Nanobody starting sequence: EVQLVESGGGLVQPGGSLRLSCAASGRIFSDDFMGWYRQAPGKGRELVAGILGFRGNKGYADSVKGRFTISRDNAKNTLYLQMNSLRPEDTAVYYCAFGGPNLDYGLNVNQQYWGQGTLVTVSS
Target sequence, an archaeal ribosomal-protein-alanine N-acetyltransferase: MKSNRITIRSVHESEIMEMLSMLAEEGIYHNEELYVLLYESYPDLMIVAEREGSLLGFVVGALSTEDSGRILVLFVRRDYRGMGIGKRLLREVIRRMVTIYGVKEITLEVHEKNETAIKLYEEFGFRKVKKLHGYYNGEDGWLMVKKIMP

Predicted complex (target, then binder):
């Protein structure tokens, strides 16, 4: 029986090129060698949403310190936004940072005008802690931090 | 308010060596991605070498593996690229960058901090 279910799982290394192709369809060009380095360093923190073999979105994380995780990329294909996929990816990467790596906090950066993303992160307990001047091609962003409560 | 200044470029014969430096002023997060990119005439920027996070995992483009070595001195806020066995195809403007890929949900790509570049010419 074929399923229309969306699965949240670790990426397979062979899927890195598909992740980059998804970004390129929206005019975003990230470096393949950097993604391979991230995958080799933190394979459990490169997580995809897929349906019947097609990727719908992904999240990429890394450790900043032994106690701190950082979410580097959260992406959902344009046609699949508004379906809760971003929330599911975010929940899973946070869960893995806590359960696999024992982090005490998680950080991310976000463009100050991205109100939708900021609201999502605040829903997950992230708080703005520092303005990042010029971080986004001369425009400002926020450093947001989630403390992991015992 | 982060400023990056590359130095160490120049003209060198094939087989020669150069060491690039990138001095950073202002606030630098040691947990950020740090990397060297290059741009040859008529081509886009490509990542040459990077260091990731506090663990210092290093990655290299296939075209430079075994010839180039990236390193950093966090006390001096300086990133280095040792380039050995240089080839004419290494000719490019080399840029250092701090900050990794960061894509907020659906709007903008993260902009890394960039220097002004230093020219490396490998020619007989």
């Amino acid at each position: 029986m074929k399923s229309n279910r969306i699965t949240i799982r670790s990426v397979h290394e062979s899927e890195i090129m598909e992740m980059l192709s998804m970004l390129a369809e929206e005019g975003i060009y990230h470096n393949e060698e950097l993604y391979v380095l991230l995958y080799e360093s933190y394979p459990d923190l490169m997580i995809v949403a897929e349906r019947e073999g097609s990727l719908l979105g992904f999240v990429v994380g890394a450790l900043s310190t032994e106690d701190s995780g950082r979410i580097l990329v959260l992406f959902v294909r344009r046609d699949y936004r508004g379906m809760g996929i971003g929330k599911r990816l975010l929940r899973e990467v946070i869960r893995r940072m806590v359960t696999i790596y024992g982090v005490k906090e998680i950080t991310l950066e976000v463009h100050e005008k991205n109100e939708t993303a900021i609201k999502l992160y605040e829903e997950f307990g992230f708080r703005k802690v520092k303005k990042l001047h010029g971080y986004y091609n001369g425009e400002d962003g926020w450093l947001m931090v989630k403390k992991i409560m015992p | 308010e982060v400023q990056l200044v590359e130095s160490g470029g120049g003209l060198v014969q094939p087989g020669g060596s150069l060491r690039l430096s990138c001095a950073a002023s202002g606030r630098i997060f040691s947990d950020d991605f740090m990397g060297w990119y290059r741009q040859a005439p008529g081509k886009g920027r490509e990542l040459v070498a990077g260091i990731l996070g506090f663990r210092g995992n290093k990655g290299y483009a296939d075209s430079v593996k075994g010839r180039f070595t990236i390193s950093r001195d966090n006390a001096k806020n300086t990133l280095y690229l040792q380039m050995n066995s240089l080839r004419p195809e290494d000719t490019a403007v080399y840029y250092c960058a701090f900050g990794g890929p960061n894509l907020d949900y659906g709007l903008n790509v993260n902009q890394q901090y960039w220097g002004q570049g230093t020219l490396v010419t490998v020619s007989s």

The effects and structures described here are plausible predictions from a structural model; none has been measured.

The target belongs to a family of enzymes that move an acetyl group from acetyl-CoA onto protein N termini. The site considered here combines a helix carrying L34, L37 and L38, strands running through L63 to T65 and R70 to V76, and loops around H30 and H133 to G138. Much of it is nonpolar, but charged residues (E66, R70, E109) and tyrosines (Y135, Y136) lie among the leucines and valines. The binder is a nanobody, which reaches its target mainly through three loops, CDR1, CDR2 and CDR3. Residues are numbered sequentially along each chain. The model finds no reliable placement for the starting nanobody, so its first contacts are unknown.

## Trial 1: P101Q/Y113R

Both edits fall in CDR3 of the starting design, the first parent sequence. P101Q swaps a compact nonpolar residue for a longer polar one, and Y113R swaps an aromatic ring for a positive charge. What the old residues touch cannot be said. How does the variant compare?

Result: Binding is predicted to stay about the same, and the parent sequence is kept. The variant has no dependable pose either, so the contacts offer no explanation.

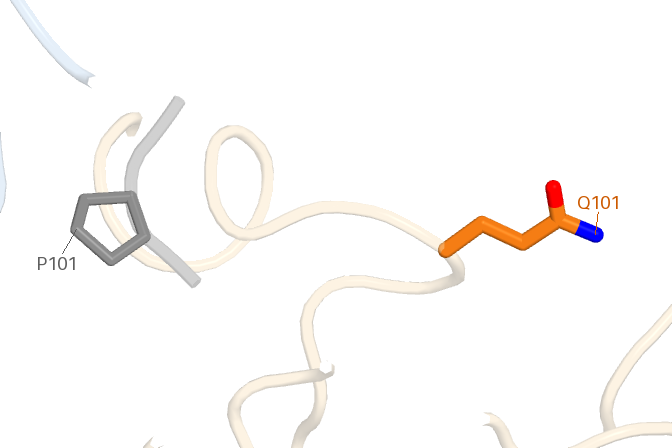
Close-up of P101Q, with the old binder laid onto the new pose, the old side chain gray and the new one orange; no target residue (blue in these views) is close enough to be drawn. In every panel, a dashed line is a polar contact in that particular model; only those that persist from model to model count as bonds in the text.

## Trial 2: Y113F

This edit removes only the hydroxyl group from Y113 in CDR3 and keeps the ring. The parent sequence still lacks a trustworthy pose. Does the hydroxyl matter?

Result: The edit is computed to be neutral, and the parent sequence stands. With no reliable pose before or after, the contacts cannot say why.

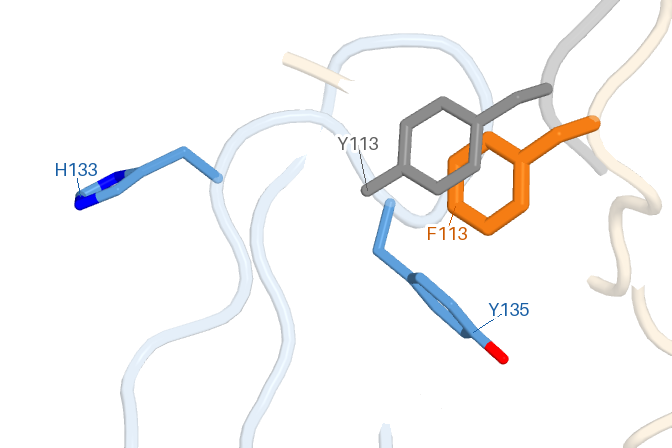
Close-up of Y113F, with target residues H133 and Y135.

## Trial 3: G53S/F54P

Two neighbors in CDR2 change. G53 gains a small polar side chain, and the large aromatic F54 becomes a compact proline. Their earlier contacts are unknown. What happens to binding?

Result: This variant is predicted to bind far more tightly, and both edits are carried forward. S53 now lightly meets the target's Y42, L63 and S64, while P54 rests against L63, T65 and E66. Compact side chains may suit this surface, though the trial does not separate the two edits.

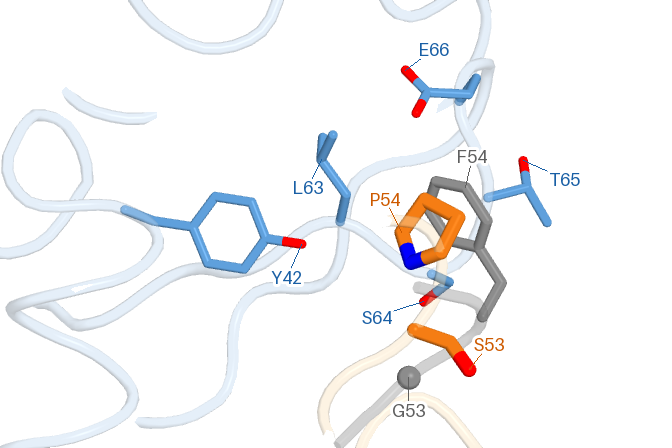
Close-up of G53S/F54P, with target residues Y42, L63, S64, T65 and E66.

## Trial 4: L107Y

In the updated parent sequence, L107 in CDR3 lies against the target's N114. The edit puts a larger aromatic side chain with a hydroxyl there. Is it a useful exchange?

Result: No real change in binding is predicted, so L107 stays. Y107 reaches more of the target, touching H111, N114 and Y136, but the added contacts bring no computed gain.

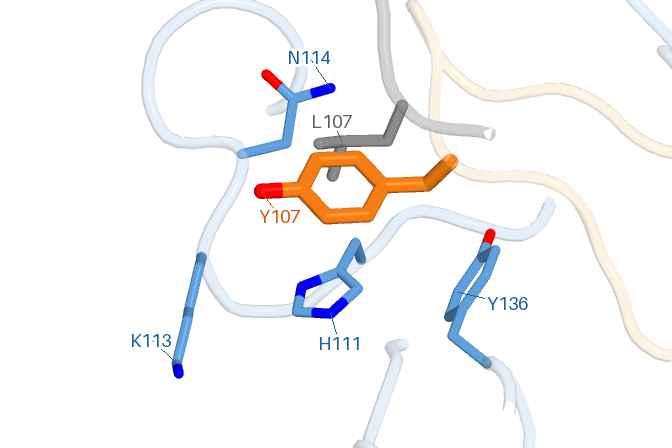
Close-up of L107Y, with target residues H111, K113, N114 and Y136.

## Trial 5: S53Q/P54I

Here CDR2 changes again. S53 lightly touches the target's Y42, L63 and S64, and P54 packs against L63, T65 and E66. The variant places a longer polar glutamine and a bulkier nonpolar isoleucine at these positions. How does it fare?

Result: The pair is predicted to impair binding, and S53 and P54 are kept. Q53 holds no lasting contact, and I54 meets only S64 and T65. Elsewhere, the binder's F29 loses L132, while its N102 gains a hydrogen bond to Y135. The larger side chains may fit less well, but the edits are not tested apart.

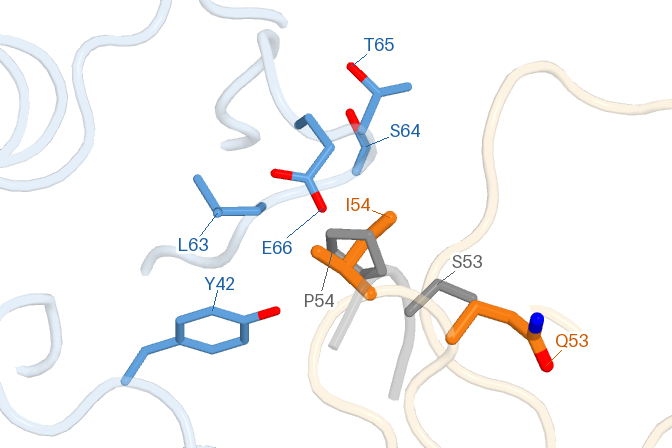
Close-up of S53Q/P54I, with target residues Y42, L63, S64, T65 and E66.

## Trial 6: F29L

F29 in CDR1 packs against the target's K130 and L132. Leucine is also nonpolar, but smaller and without a ring. Does the difference count?

Result: Binding is computed to be much the same, and the parent sequence keeps F29. L29 has no stable contact with the target, yet the binder's N102 gains a hydrogen bond to Y135. That gain possibly offsets the loss.

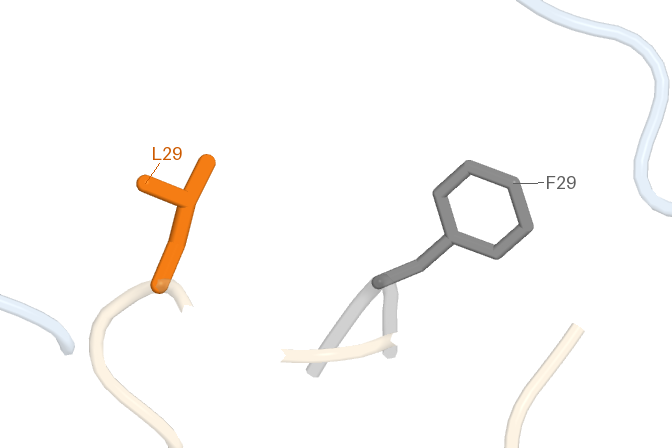
Close-up of F29L, with the old binder laid onto the new pose; no target residue is close enough to be drawn.

## Trial 7: F33W

F33 in CDR1 packs against L34 on the target's helix. Tryptophan is aromatic too, but larger. Can the site take it?

Result: The edit is computed to be highly unfavorable, and F33 stays. The variant loses its reliable pose, so no new contacts can be read. The extra bulk of tryptophan may be too much here.

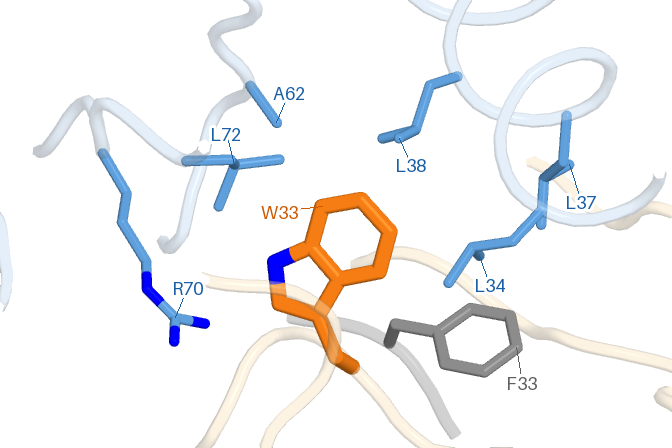
Close-up of F33W, with target residues L34, L37, L38, A62, R70 and L72.

## Trial 8: P101S/V109F

P101 now has a visible role, packing against the target's H30 and L34, while V109 only grazes Y136. Both are in CDR3. One edit introduces a small polar serine, the other a large aromatic ring. What do they do together?

Result: The variant is predicted to bind much more weakly, and neither edit is kept. No trustworthy pose remains. Serine's polarity may suit the surface around L34 less well than proline, but V109F could equally be responsible.

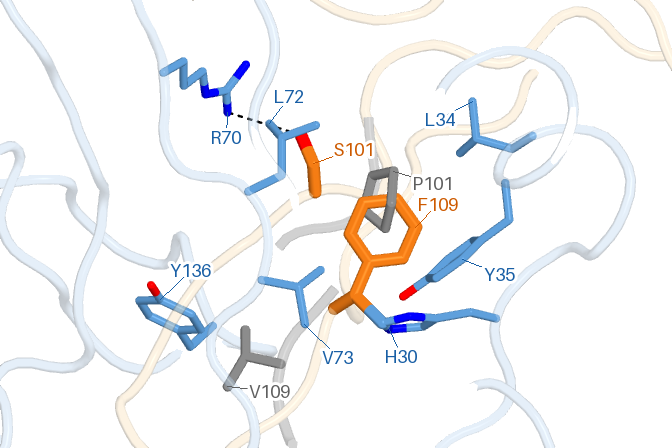
Close-up of P101S/V109F, with target residues H30, L34, Y35, R70, L72, V73 and Y136.

## Trial 9: G56S/L103I

G56 in CDR2 has no steady contact with the target. L103 in CDR3 packs against I28, V73 and F75, and its backbone hydrogen-bonds with the backbone of L72. The edits add a small polar side chain at 56 and change the branching, but not the size, of the nonpolar one at 103. What follows?

Result: Together the edits are predicted to improve binding, and both join the parent sequence. I103 packs against L23, I28, H30 and V73 and keeps the backbone link to L72; S56 still makes no steady contact. The new shape at 103 may fit better, though this trial cannot assign the credit.

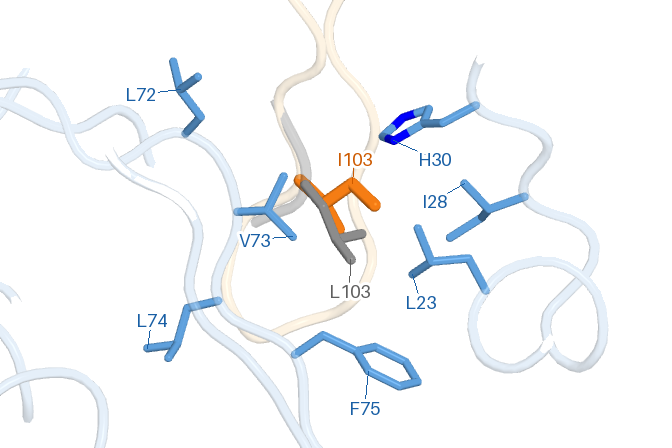
Close-up of L103I, with target residues L23, I28, H30, L72, V73, L74 and F75.

## Trial 10: N57Y/L107Y

N57 in CDR2 packs against the target's S41, and L107 now lies against E26, I28 and F75. Tyrosine replaces both, adding size and an aromatic ring each time. Does the variant gain from them?

Result: Binding is predicted to be strongly impaired, and both edits are dropped. The model no longer gives a reliable pose. Crowding by the larger side chains is one possible reason, but the two positions cannot be separated.

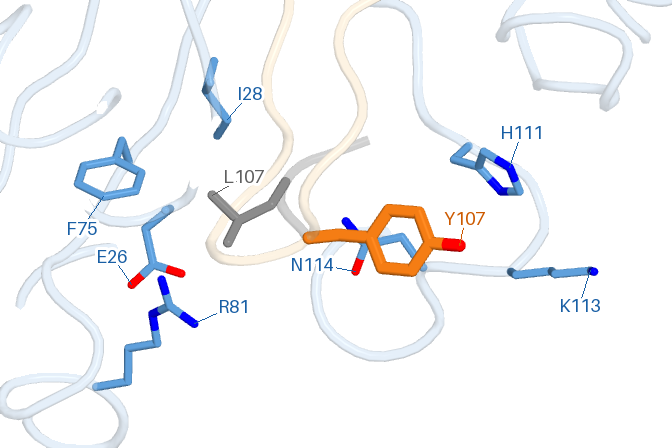
Close-up of L107Y, with target residues E26, I28, F75, R81, H111, K113 and N114.

## Trial 11: F33Y/L107Y

F33 packs against the target's L34, and L107 against E26, I28 and F75. F33Y adds just a hydroxyl group, while L107Y brings a larger, more polar side chain. How does this pair do?

Result: The variant is computed to be far less favorable, and the parent sequence is unchanged. Y33 still meets L34, but Y107 moves to H111 and N114. Contacts also vanish elsewhere: F29 with L132, S30 with R70, and R55 with E66. Added polarity may disfavor these nonpolar positions, with the share of each edit unknown.

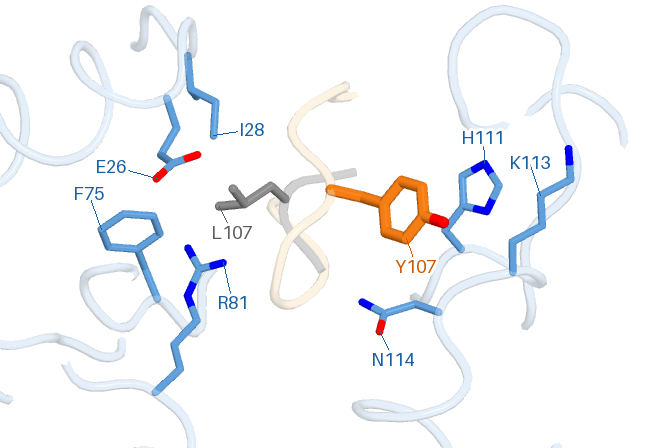
Close-up of L107Y, with target residues E26, I28, F75, R81, H111, K113 and N114.

## Trial 12: F33E/I51L

F33 again packs against L34, and I51 in CDR2 lightly touches the target's L37. The variant puts a negative charge at 33 and a differently branched nonpolar side chain at 51. Does the interface tolerate this?

Result: A large loss of binding is predicted, and neither edit is kept. The pose is no longer dependable. A charge facing leucine is a likely problem, although I51L is not ruled out as a contributor.

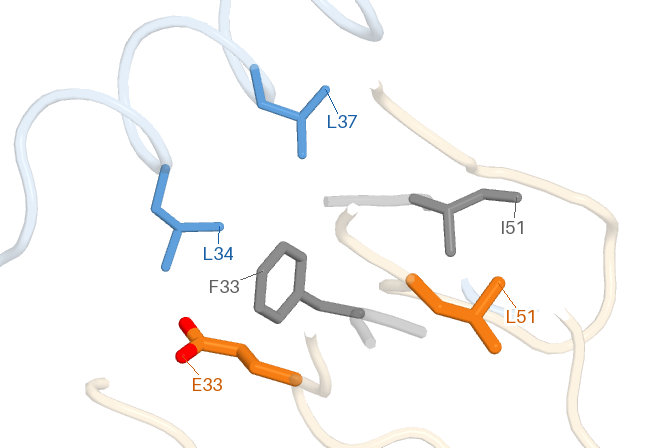
Close-up of F33E/I51L, with target residues L34 and L37.

## Trial 13: I103V

I103 in CDR3 packs against the target's L23, I28, H30 and V73, with backbone hydrogen bonding to L72. Valine is nonpolar and slightly smaller. Is anything lost by trimming it?

Result: This edit, tested alone, is predicted to improve binding and is carried forward. V103 touches only I28 and V73, but its backbone now bonds with both L72 and L74. In addition, P101 packs against L72 and Q111 against N137. The smaller side chain may fit this spot more easily.

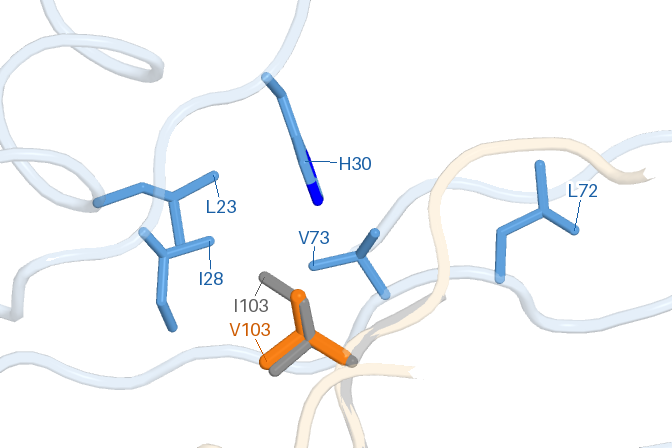
Close-up of I103V, with target residues L23, I28, H30, L72 and V73.

## Trial 14: D31S/N110D

D31 in CDR1 has no steady target contact, while N110 in CDR3 packs against Y135. The variant removes a negative charge at 31 and adds one at 110. What is the net effect?

Result: The variant is predicted to bind more weakly, and the parent sequence is retained. D110 loses Y135, and S30 loses its hydrogen bond to R70. N102 trades its contacts with Y135 and the E109 side chain for hydrogen bonds to Y136 and the E109 backbone, and P101 gains V73. The new charge at 110 may be unwelcome, but the trial does not isolate it.

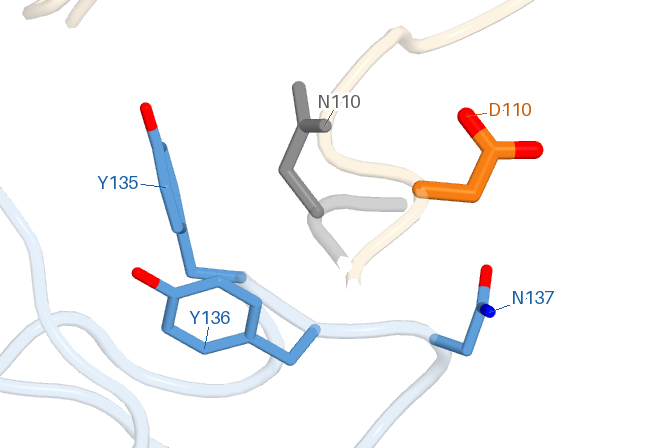
Close-up of N110D, with target residues Y135, Y136 and N137.

## Trial 15: G100R/N110D

G100 in CDR3 just brushes the target's R70, and N110 packs against Y135. The edits introduce a long, positively charged side chain and a negative charge. How does the site respond?

Result: The pair is computed to be strongly unfavorable, and neither edit is kept. R100 sits close to R70, and D110 shifts to H30. D104 gains hydrogen bonds to N114 and Y121, and V103 gains F75, but F29 loses L132, S30 loses R70 and D32 loses S64. Repulsion between the two arginines is a likely factor.

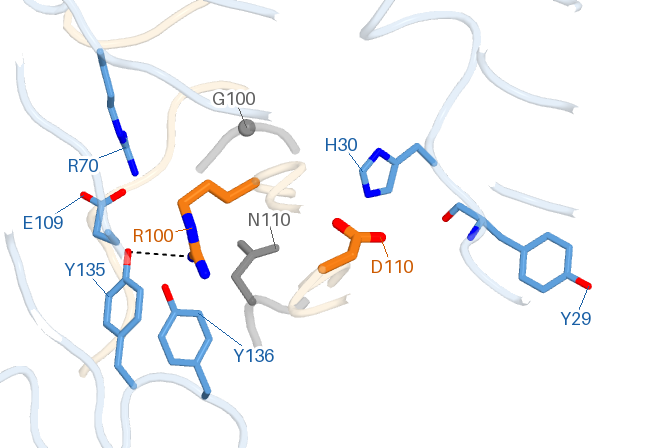
Close-up of G100R/N110D, with target residues Y29, H30, R70, E109, Y135 and Y136.

## Trial 16: L107Y/N108R

L107 packs against the target's E26, I28, F75 and R81, and its neighbor N108 against H111 and Y136. The variant offers a tyrosine and a positively charged arginine instead. Do they find partners?

Result: Binding is predicted to be far weaker, and the parent sequence remains. Neither new side chain settles on the target. Contacts of P101 with L72, N102 with Y135 and Y105 with L120 disappear too. The larger, more polar pair may not fit, but blame cannot be divided.

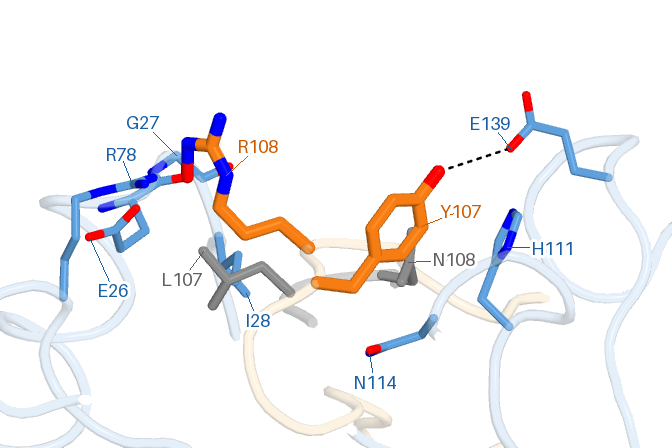
Close-up of L107Y/N108R, with target residues E26, G27, I28, R78, H111, N114 and E139.

## Trial 17: R27N/P101F

R27 in CDR1 lightly touches the target's H133. P101 packs against H30, L34, Y35, L38 and L72. The edits remove a positive charge at 27 and put a large aromatic ring at 101. Does the ring help?

Result: The variant is predicted to impair binding severely, and both edits are rejected. It has no reliable pose. Phenylalanine may be too large for the place proline fills, though R27N may also contribute.

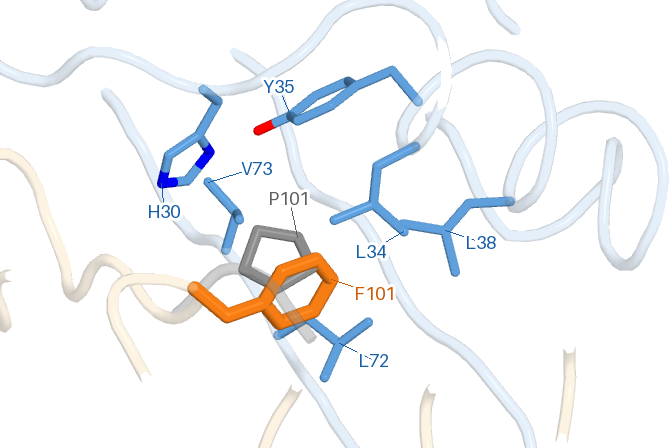
Close-up of P101F, with target residues H30, L34, Y35, L38, L72 and V73.

## The final design

The best design is the parent sequence from trial 13, which differs from the start by G53S, F54P, G56S and L103V: EVQLVESGGGLVQPGGSLRLSCAASGRIFSDDFMGWYRQAPGKGRELVAGILSPRSNKGYADSVKGRFTISRDNAKNTLYLQMNSLRPEDTAVYYCAFGGPNVDYGLNVNQQYWGQGTLVTVSS

It is predicted to bind far more tightly than the start, with moderate confidence in its interface.

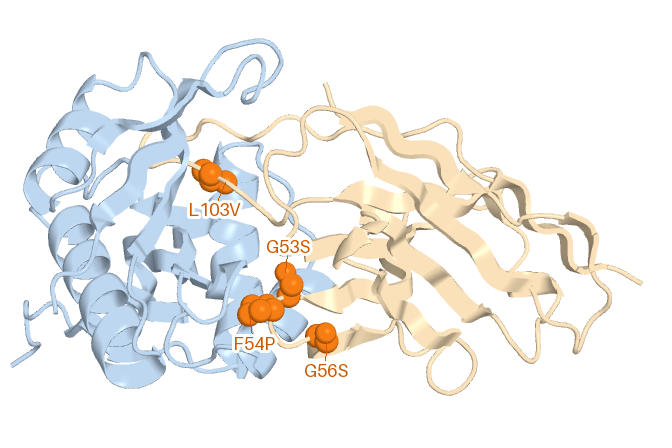
The whole final complex, target pale blue and binder pale orange, with the side chains that differ from the start shown as orange spheres.

## What this target wants from a binder

The predictions favor a nonpolar center. F33 packs against L34 and L37, and all three variants that replace it fare far worse, though only F33W is tested alone. Keep phenylalanine there, and avoid extra bulk, polarity or charge. P101 covers H30, L34, Y35, L38 and L72. Once a pose exists, serine and phenylalanine there each come with large predicted losses, always beside a second edit, so a compact nonpolar residue is the safer choice.

At 103, a small branched nonpolar side chain is favored. Valine beats isoleucine in a clean test, and its backbone pairs with L72 and L74. In CDR2, S53 and P54 suit the surface around L63 to E66 better than the larger pairs tried, but only as pairs.

L107 is best left as leucine, with some doubt: tyrosine is neutral alone in an earlier parent sequence and accompanies large losses only in combinations. F29 tolerates leucine.

Polar and charged residues belong where they have partners. In the final model, D32 forms a salt bridge with R70, R55 forms one with E66, and N102 hydrogen-bonds to E109 and the backbone of L72. These are modelled contacts, not tested by edits. Avoid placing a positive charge near R70, and be wary of a negative one at 110, where both variants do worse but neither isolates the edit.